User: The target is CoA pyrophosphatase from Bacillota.

Target sequence: MDLNYIINRVNSRTPKPMDVKYRYAVLVPMIKNNHRWELIYEMRAKTLKRQPGEISFPGGEVEKGETYEEAAIRETIEELNINENNIYVIGELDYFVSYYNSTIHSFLATIDGINVDKVQPNKGEVDHIFTVPVDFFIKNEPKVYYVDLHTSINRDFPYNLIQNGENYNWQKGKHSVYFYRYNDYIIWGYTAKMTKHFIDIIKPLEL

Starting minibinder sequence: SLEEVVKSATRSELNFMRQVKRKYKENGGLSKDPEEARDKLALIKGMKNKAVKESIEKFLNGEMSSEEFEELLEEIEKKLQ

Backbone model:
Amino acid sequence: MDLNYIINRVNSRTPKPMDVKYRYAVLVPMIKNNHRWELIYEMRAKTLKRQPGEISFPGGEVEKGETYEEAAIRETIEELNINENNIYVIGELDYFVSYYNSTIHSFLATIDGINVDKVQPNKGEVDHIFTVPVDFFIKNEPKVYYVDLHTSINRDFPYNLIQNGENYNWQKGKHSVYFYRYNDYIIWGYTAKMTKHFIDIIKPLEL
Amino acid sequence: SLEEVVKSATRSELNFMRQVKRKYKENGGLSKDPEEARDKLALIKGMKNKAVKESIEKFLNGEMSSEEFEELLEEIEKKLQ
Repeated sequence: MDLNYIINRVNSRTPKPMDVKYRYAVLVPMIKNNHRWELIYEMRAKTLKRQPGEISFPGGEVEKGETYEEAAIRETIEELNINENNIYVIGELDYFVSYYNSTIHSFLATIDGINVDKVQPNKGEVDHIFTVPVDFFIKNEPKVYYVDLHTSINRDFPYNLIQNGENYNWQKGKHSVYFYRYNDYIIWGYTAKMTKHFIDIIKPLEL
Repeated sequence: SLEEVVKSATRSELNFMRQVKRKYKENGGLSKDPEEARDKLALIKGMKNKAVKESIEKFLNGEMSSEEFEELLEEIEKKLQ
């Protein structure tokens, strides 16, 4: 195998994260309501297998041949029953790489040309929607809790092939879980984390 | 350039450009409501796609005719399918 072949194989590609199995995209939708910007949230249908009744942004899994932005828009149209013309994507926010072999990309967008009170979401996927003023999140820090991550090792692991064998000092992980309370709603987990990261981008630093 | 706009515009950007043209035809501007007009102008000024941003600005200031803008929208649509 010659060097020119190797160079061409490496340089003809775009780097990607290793071991990512699932790709998700969400829209962070802003709507102007009573002269203030508010974020739209969904309460997931209670009949869903995953996260029934939990609060989320519109979104879902990226399909083959689709960009993350296209997926966020498509899922929002499907779940909120709104028109593509109601959505303008401002830009991508920070993306999340989870320890569950997945990525979640989020996109800030404006929702325009509709009355939020008239939105009739897809009842098979969404129980209902609500909005929270952006200023609420600016004024109210989330509560933060931590979850420790540890390695559980299969019985057939070849300890004899590694330095220190069974005494190997495996790294431990830790991740934050945010909680916001707004009226009777609890926004937590990844949805709260994505909200917090957005707010951190736009929040003025203290003097 | 117009070639850069057709090459690079996203579906979301095309839809926004169509909204701008429609509102201009209806109102002679971005909106009859001054608050809404300021918000839409902020969206245009903040666009990352500089080619799309410039084409909208040329349309709004009269450097690109309504007919030229419509032709541009049609070419973008063809590219996006």

Expert: Every structure and outcome here is a prediction, and none rests on a binding measurement.

User: What does M47L do, in a loop of the binder?

Expert: This candidate is expected to be a much weaker binder, so the starting design remains the incumbent, the best so far. Leu47 lies against target Tyr88 as methionine does, but binder Leu43 loses target Thr110. A new hydrogen bond from binder Asn15 to target Glu84 apparently cannot compensate.

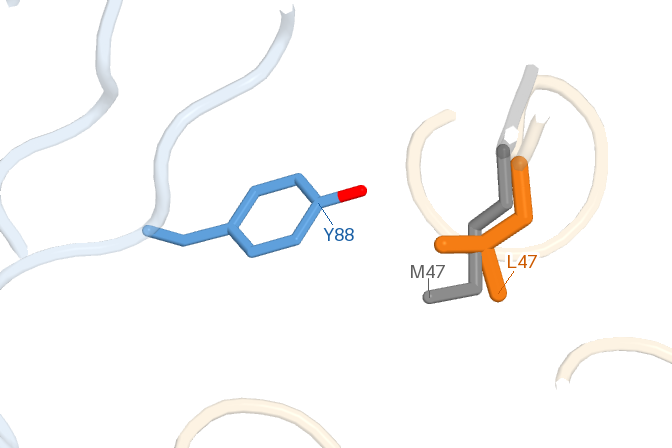
M47L beside target Tyr88, with the old side chain in gray, the new one in orange and the target in blue. Dashes in these pictures mark polar contacts in a single prediction; the description keeps to bonds found in a majority of the models.

User: What about S12R in helix 2, L43V in helix 3 and M47F together?

Expert: A much weaker binder is expected, with no reliable placement on the target. In the incumbent, Ser12 hydrogen-bonds to the backbone of target Val89, and Leu43 nestles against target Tyr88, Ile90 and Thr110. Arginine may crowd the first site and valine underfill the second, but no single edit can be blamed.

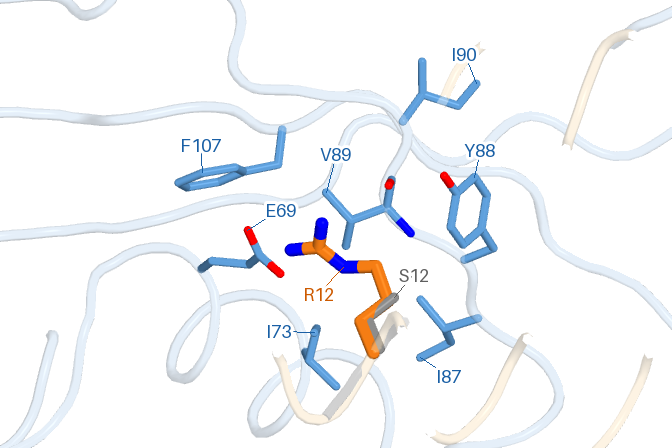
S12R overlaid on the incumbent's pose, near target Glu69, Tyr88 and Val89.

User: And S12N, N15R and K23Y, all in helix 2?

Expert: This combination is expected to be a stronger binder and becomes the incumbent. Asn12 keeps the backbone hydrogen bond and adds packing against target Tyr88 and Val89. Arg15 still touches target Glu84, trading contact with Asn85 for a hydrogen bond to the Ile87 backbone. Tyr23 packs against and hydrogen-bonds to target Asp112, where lysine has no steady partner.

Binder Arg22 also replaces Lys40 in a salt bridge to Asp112, binder Glu36 no longer sits near that like charge, and binder Arg11 leaves Glu84. This candidate alone cannot divide the credit.

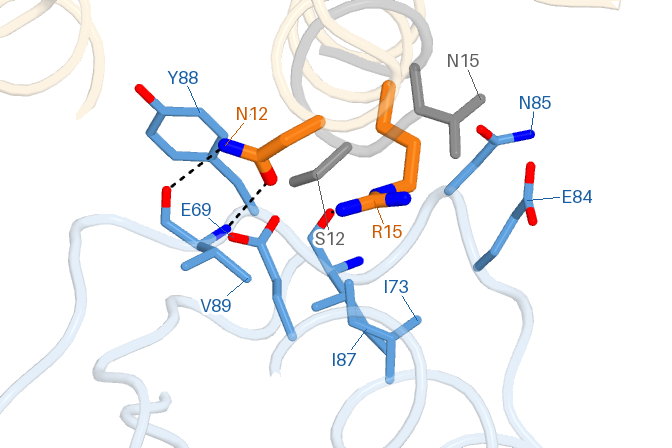
S12N and N15R with target Glu84, Ile87, Tyr88 and Val89.

User: How does L43D fare in that design?

Expert: It is expected to be a far weaker binder, and no convincing complex emerges. Leucine covers the largely nonpolar patch of target Tyr88, Ile90 and Thr110. Burying a short, charged aspartate there probably strips away its water with little in return.

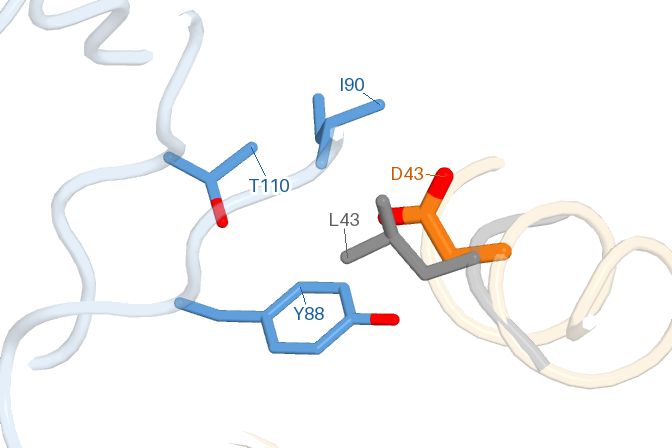
L43D superimposed on the incumbent's pose, facing target Tyr88, Ile90 and Thr110.

User: What if N12M is combined with K40H and L43M in helix 3?

Expert: The expectation is a much weaker binder, whose position on the target is uncertain. Methionine lacks the polar amide of binder Asn12 and differs in shape from Leu43, so both sites may suffer. Binder Lys40 only grazes target Asp112, making its replacement a less obvious cause.

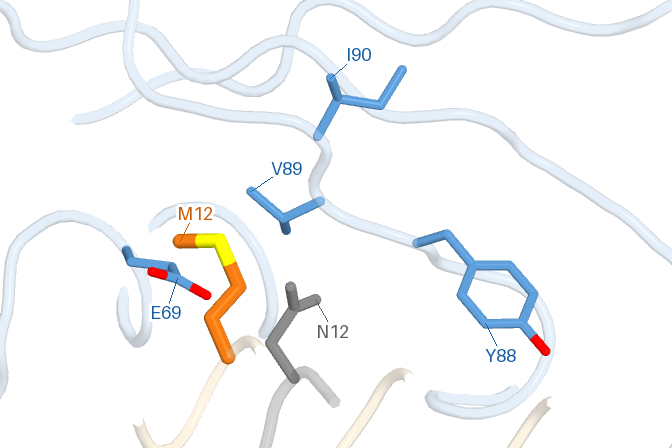
N12M near target Glu69, Tyr88, Val89 and Ile90.

User: How about Q19R in helix 2, K32E in a binder loop, and L43I?

Expert: Together they are expected to give a much weaker binder. Arg19 exchanges glutamine's hydrogen bonds to the backbone of target Asn85 and Ile87 for a salt bridge to Asp112, which loses its bridge to binder Arg22 and its packing with Tyr23. Ile43 reaches only target Tyr88, perhaps because its branching fits the patch poorly. Binder position 32 has no lasting contact either way.

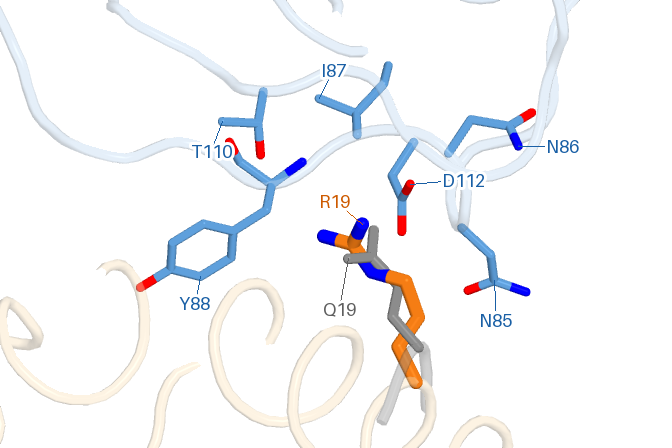
Q19R among target Asn85, Ile87 and Asp112.

User: What happens with D39N alone, in helix 3?

Expert: The candidate is expected to be a far weaker binder. Asn39 still rests against target Trp37 but loses aspartate's salt bridge to target Lys32. Since the two side chains are nearly the same size, the negative charge is probably what matters.

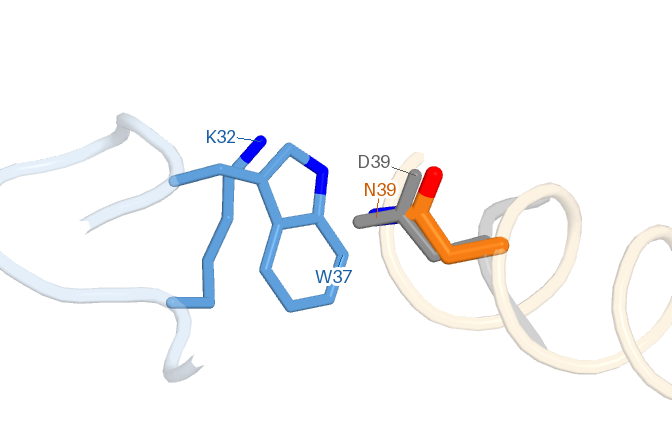
D39N beside target Lys32 and Trp37.

User: And N12Q?

Expert: A weaker binder is expected. Gln12 keeps the packing and the hydrogen bond to the target's Val89 backbone. Elsewhere, binder Arg22 loses its salt bridge, Tyr23 its packing on target Asp112, and Leu43 its contact with target Thr110. The extra methylene may preserve the local bond at the price of shifting the binder.

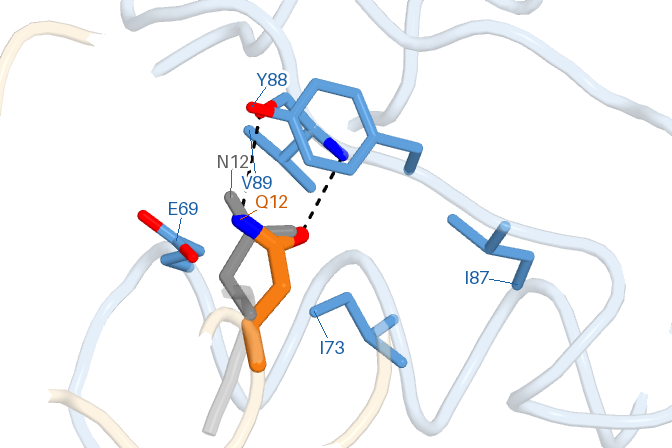
N12Q with target Ile87, Tyr88 and Val89.

User: What do N12M, K40L and L43A do together?

Expert: They are expected to make a much weaker binder, with no dependable bound arrangement. Alanine is probably too small to cover the target patch under Leu43, though the Asn12 amide and the marginal Lys40 disappear from the binder too, so the effects cannot be separated.

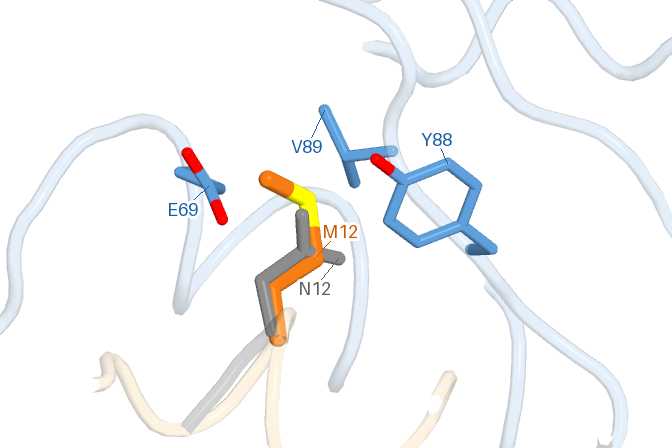
N12M placed on the incumbent's pose, beside target Glu69, Tyr88 and Val89.

User: Suppose the edits are R15D and F16A in helix 2, plus K40Q?

Expert: That candidate is expected to be a much weaker binder, and it cannot be placed with confidence. Asp15 would bring a negative charge near target Glu84, while Ala16 removes the ring that leans on target Tyr88. Either could hurt, and a contribution from Gln40 cannot be excluded.

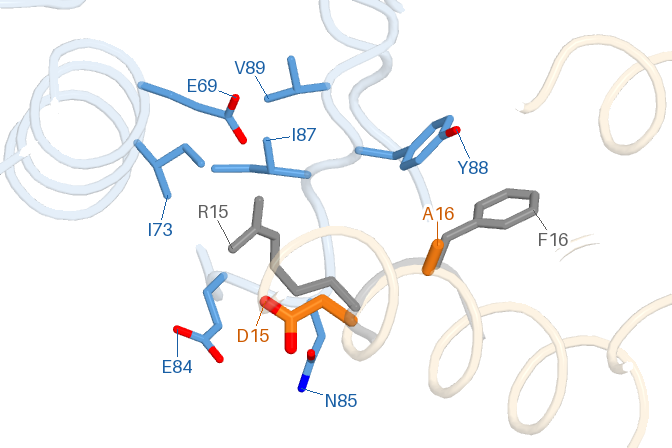
R15D and F16A overlaid on the incumbent's pose, near target Glu84, Ile87 and Tyr88.

User: What about R15N by itself?

Expert: An about equally strong binder is expected, and the incumbent stays. Asn15 keeps contact with target Glu84 but gives up the hydrogen bond to the Ile87 backbone. That bond seems dispensable here, which suggests the earlier triple edit owes its gain mainly to Asn12, Tyr23 or both.

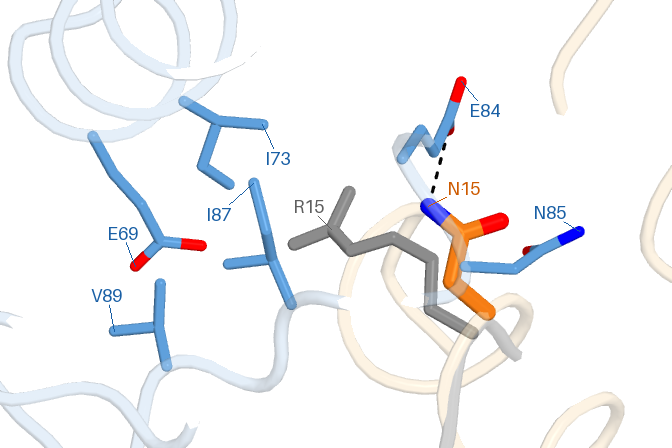
R15N next to target Glu84, Asn85 and Ile87.

User: And N12M by itself?

Expert: This is expected to be a far weaker binder. Met12 still touches target Tyr88 and Val89, but its side chain cannot supply the hydrogen bond to the backbone. Binder Arg22 loses its salt bridge and Tyr23 its packing. New bridges from binder Arg15 to target Glu84 and from Lys40 to target Asp112 apparently do not make up the difference.

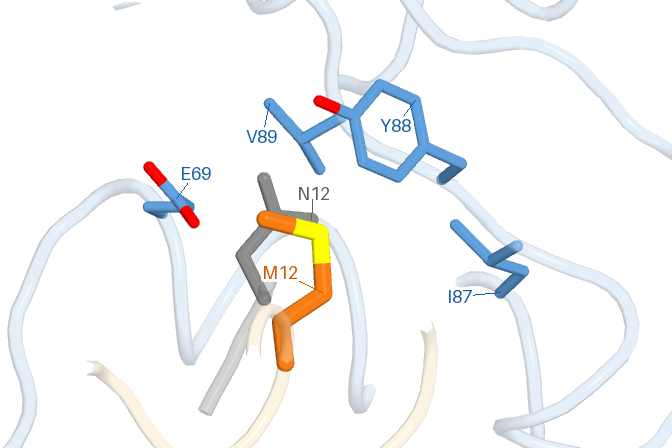
N12M against target Ile87, Tyr88 and Val89.

User: How does R15K compare?

Expert: Lysine is expected to yield a much weaker binder. It keeps the charge, touches target Glu84 and hydrogen-bonds to the backbone of Glu84 and Ile87, so local contacts do not explain the drop, especially as asparagine is tolerated. The cost may lie elsewhere: binder Asn12 loses packing on target Val89, while the Arg22 bridge and Tyr23 packing at target Asp112 vanish, although binder Lys40 gains a bridge there.

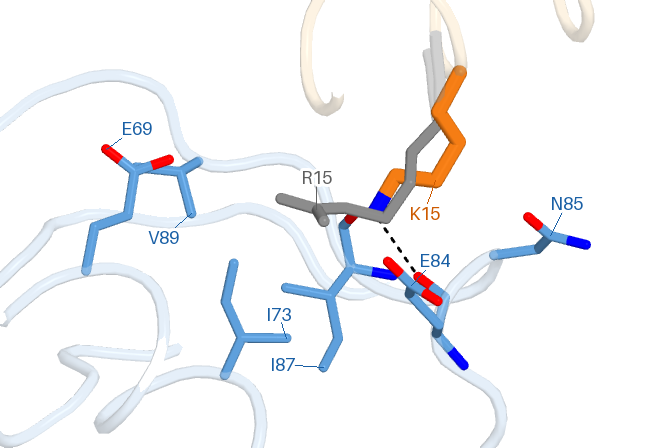
R15K near target Glu84, Ile87 and Val89.

User: What does F16L do?

Expert: It is expected to produce a stronger binder, and this candidate becomes the incumbent. Leu16 sits against target Tyr88 just as phenylalanine does, and binder Arg18 gains a salt bridge to target Glu84. The smaller nonpolar side chain may let helix 2 settle more comfortably while still covering the tyrosine.

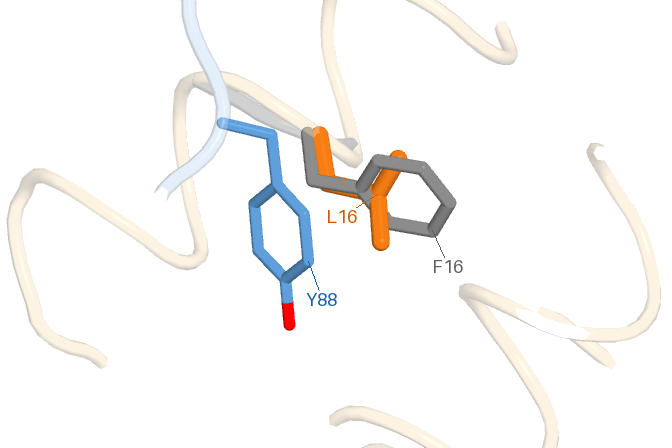
F16L beside target Tyr88.

User: From there, what about R22K in helix 2?

Expert: The candidate is expected to be neither a stronger nor a weaker binder, so Arg22 is retained. Lys22 makes no persistent contact, whereas arginine pairs with target Asp112. That salt bridge therefore seems to contribute little alone, and its loss in other candidates may be a symptom of a shifted fit.

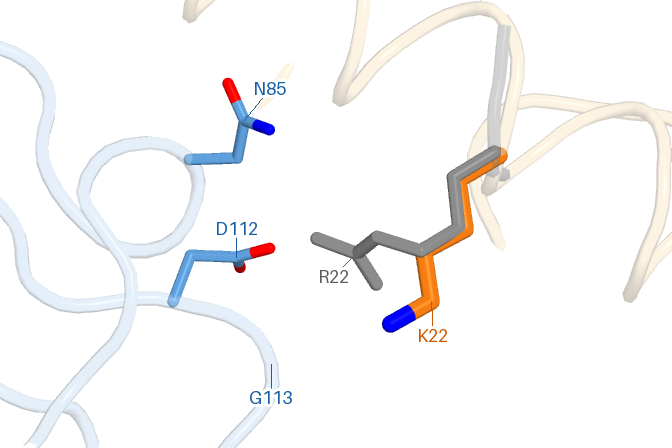
R22K with target Asn85, Asp112 and Gly113.

User: And Q19K?

Expert: Here a weaker binder is expected. Lys19 keeps the hydrogen bond to the backbone of target Asn85, adds packing there and forms a salt bridge with Asp112. However, binder Arg15 loses its bond to target Ile87, and Arg18 and Arg22 lose their bridges. Another positive charge among these arginines may disturb their arrangement.

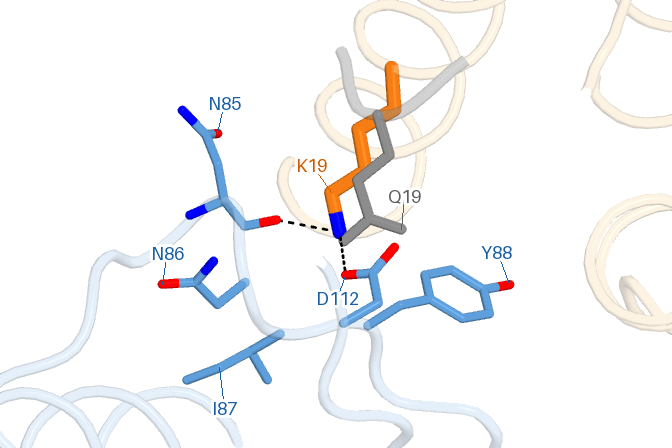
Q19K among target Asn85, Ile87 and Asp112.

User: What comes of R15N, L16F and Q19R together?

Expert: The result is expected to be a weaker binder. Asn15 hydrogen-bonds to target Glu84 but lacks arginine's salt bridge and its bond to Ile87. Phe16 still meets target Tyr88, and Arg19 keeps the bond to target Asn85 while adding packing. The binder's Arg18 and Arg22 bridges and Tyr23 packing are lost. Undoing F16L plausibly contributes, but it is not isolated here.

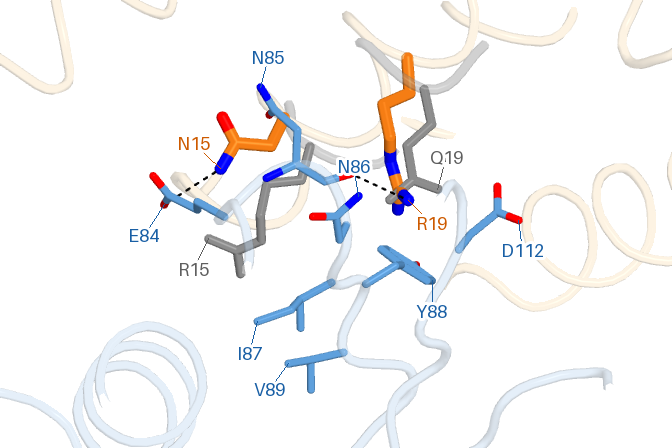
Q19R and R15N near target Glu84, Asn85, Ile87 and Asp112.

User: What does N12S do?

Expert: Restoring serine is expected to give a much weaker binder. Ser12 only brushes target Glu69, Tyr88 and Val89, without asparagine's packing or backbone hydrogen bond. Binder Arg15 loses its bond to target Ile87, and Arg18 and Arg22 lose their bridges, while Lys40 gains one to target Asp112. This single reversal suggests that Asn12 helps hold helix 2 in place.

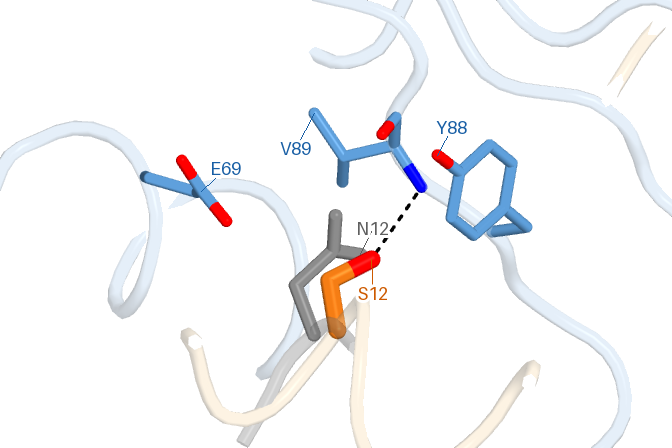
N12S beside target Glu69, Tyr88 and Val89.

User: Which design is best overall?

Expert: The incumbent carrying S12N, N15R, F16L and K23Y, which is expected to be a much stronger binder than the starting design and has a confidently predicted interface.

Final sequence: SLEEVVKSATRNELRLMRQVKRYYKENGGLSKDPEEARDKLALIKGMKNKAVKESIEKFLNGEMSSEEFEELLEEIEKKLQ

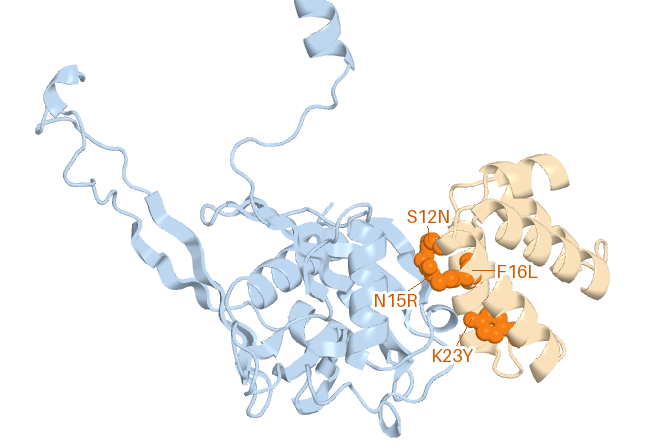
The whole final complex, with the target in pale blue, the binder in pale orange and the side chains that differ from the start as orange spheres.

User: What does this target want from a binder?

Expert: The predictions favor a close fit along the target strand from Ile87 to Ile90. At binder position 12 they favor asparagine, which both packs and hydrogen-bonds to the target's Val89 backbone; serine, glutamine and methionine all fare worse. Around target Tyr88 they favor leucine at binder positions 16 and 43. Aspartate at 43 is strongly disfavored, and other replacements there also fare badly, though only alongside further edits.

Around that core, the predictions favor a negative charge at binder position 39 for target Lys32, and neutral glutamine over lysine at 19 for the target's Asn85 backbone. Binder Tyr23 engages target Asp112, although its contribution is never isolated. Binder Arg11, Arg15 and Arg18 pair with target Glu84, and Arg22 with Asp112, but position 22 tolerates lysine, and position 15, tested alongside Phe16, accepts asparagine though not lysine.

The predictions argue against putting charge on the nonpolar patch, neutralizing binder Asp39, or gaining a salt bridge at the expense of the surrounding packing and backbone hydrogen bonds.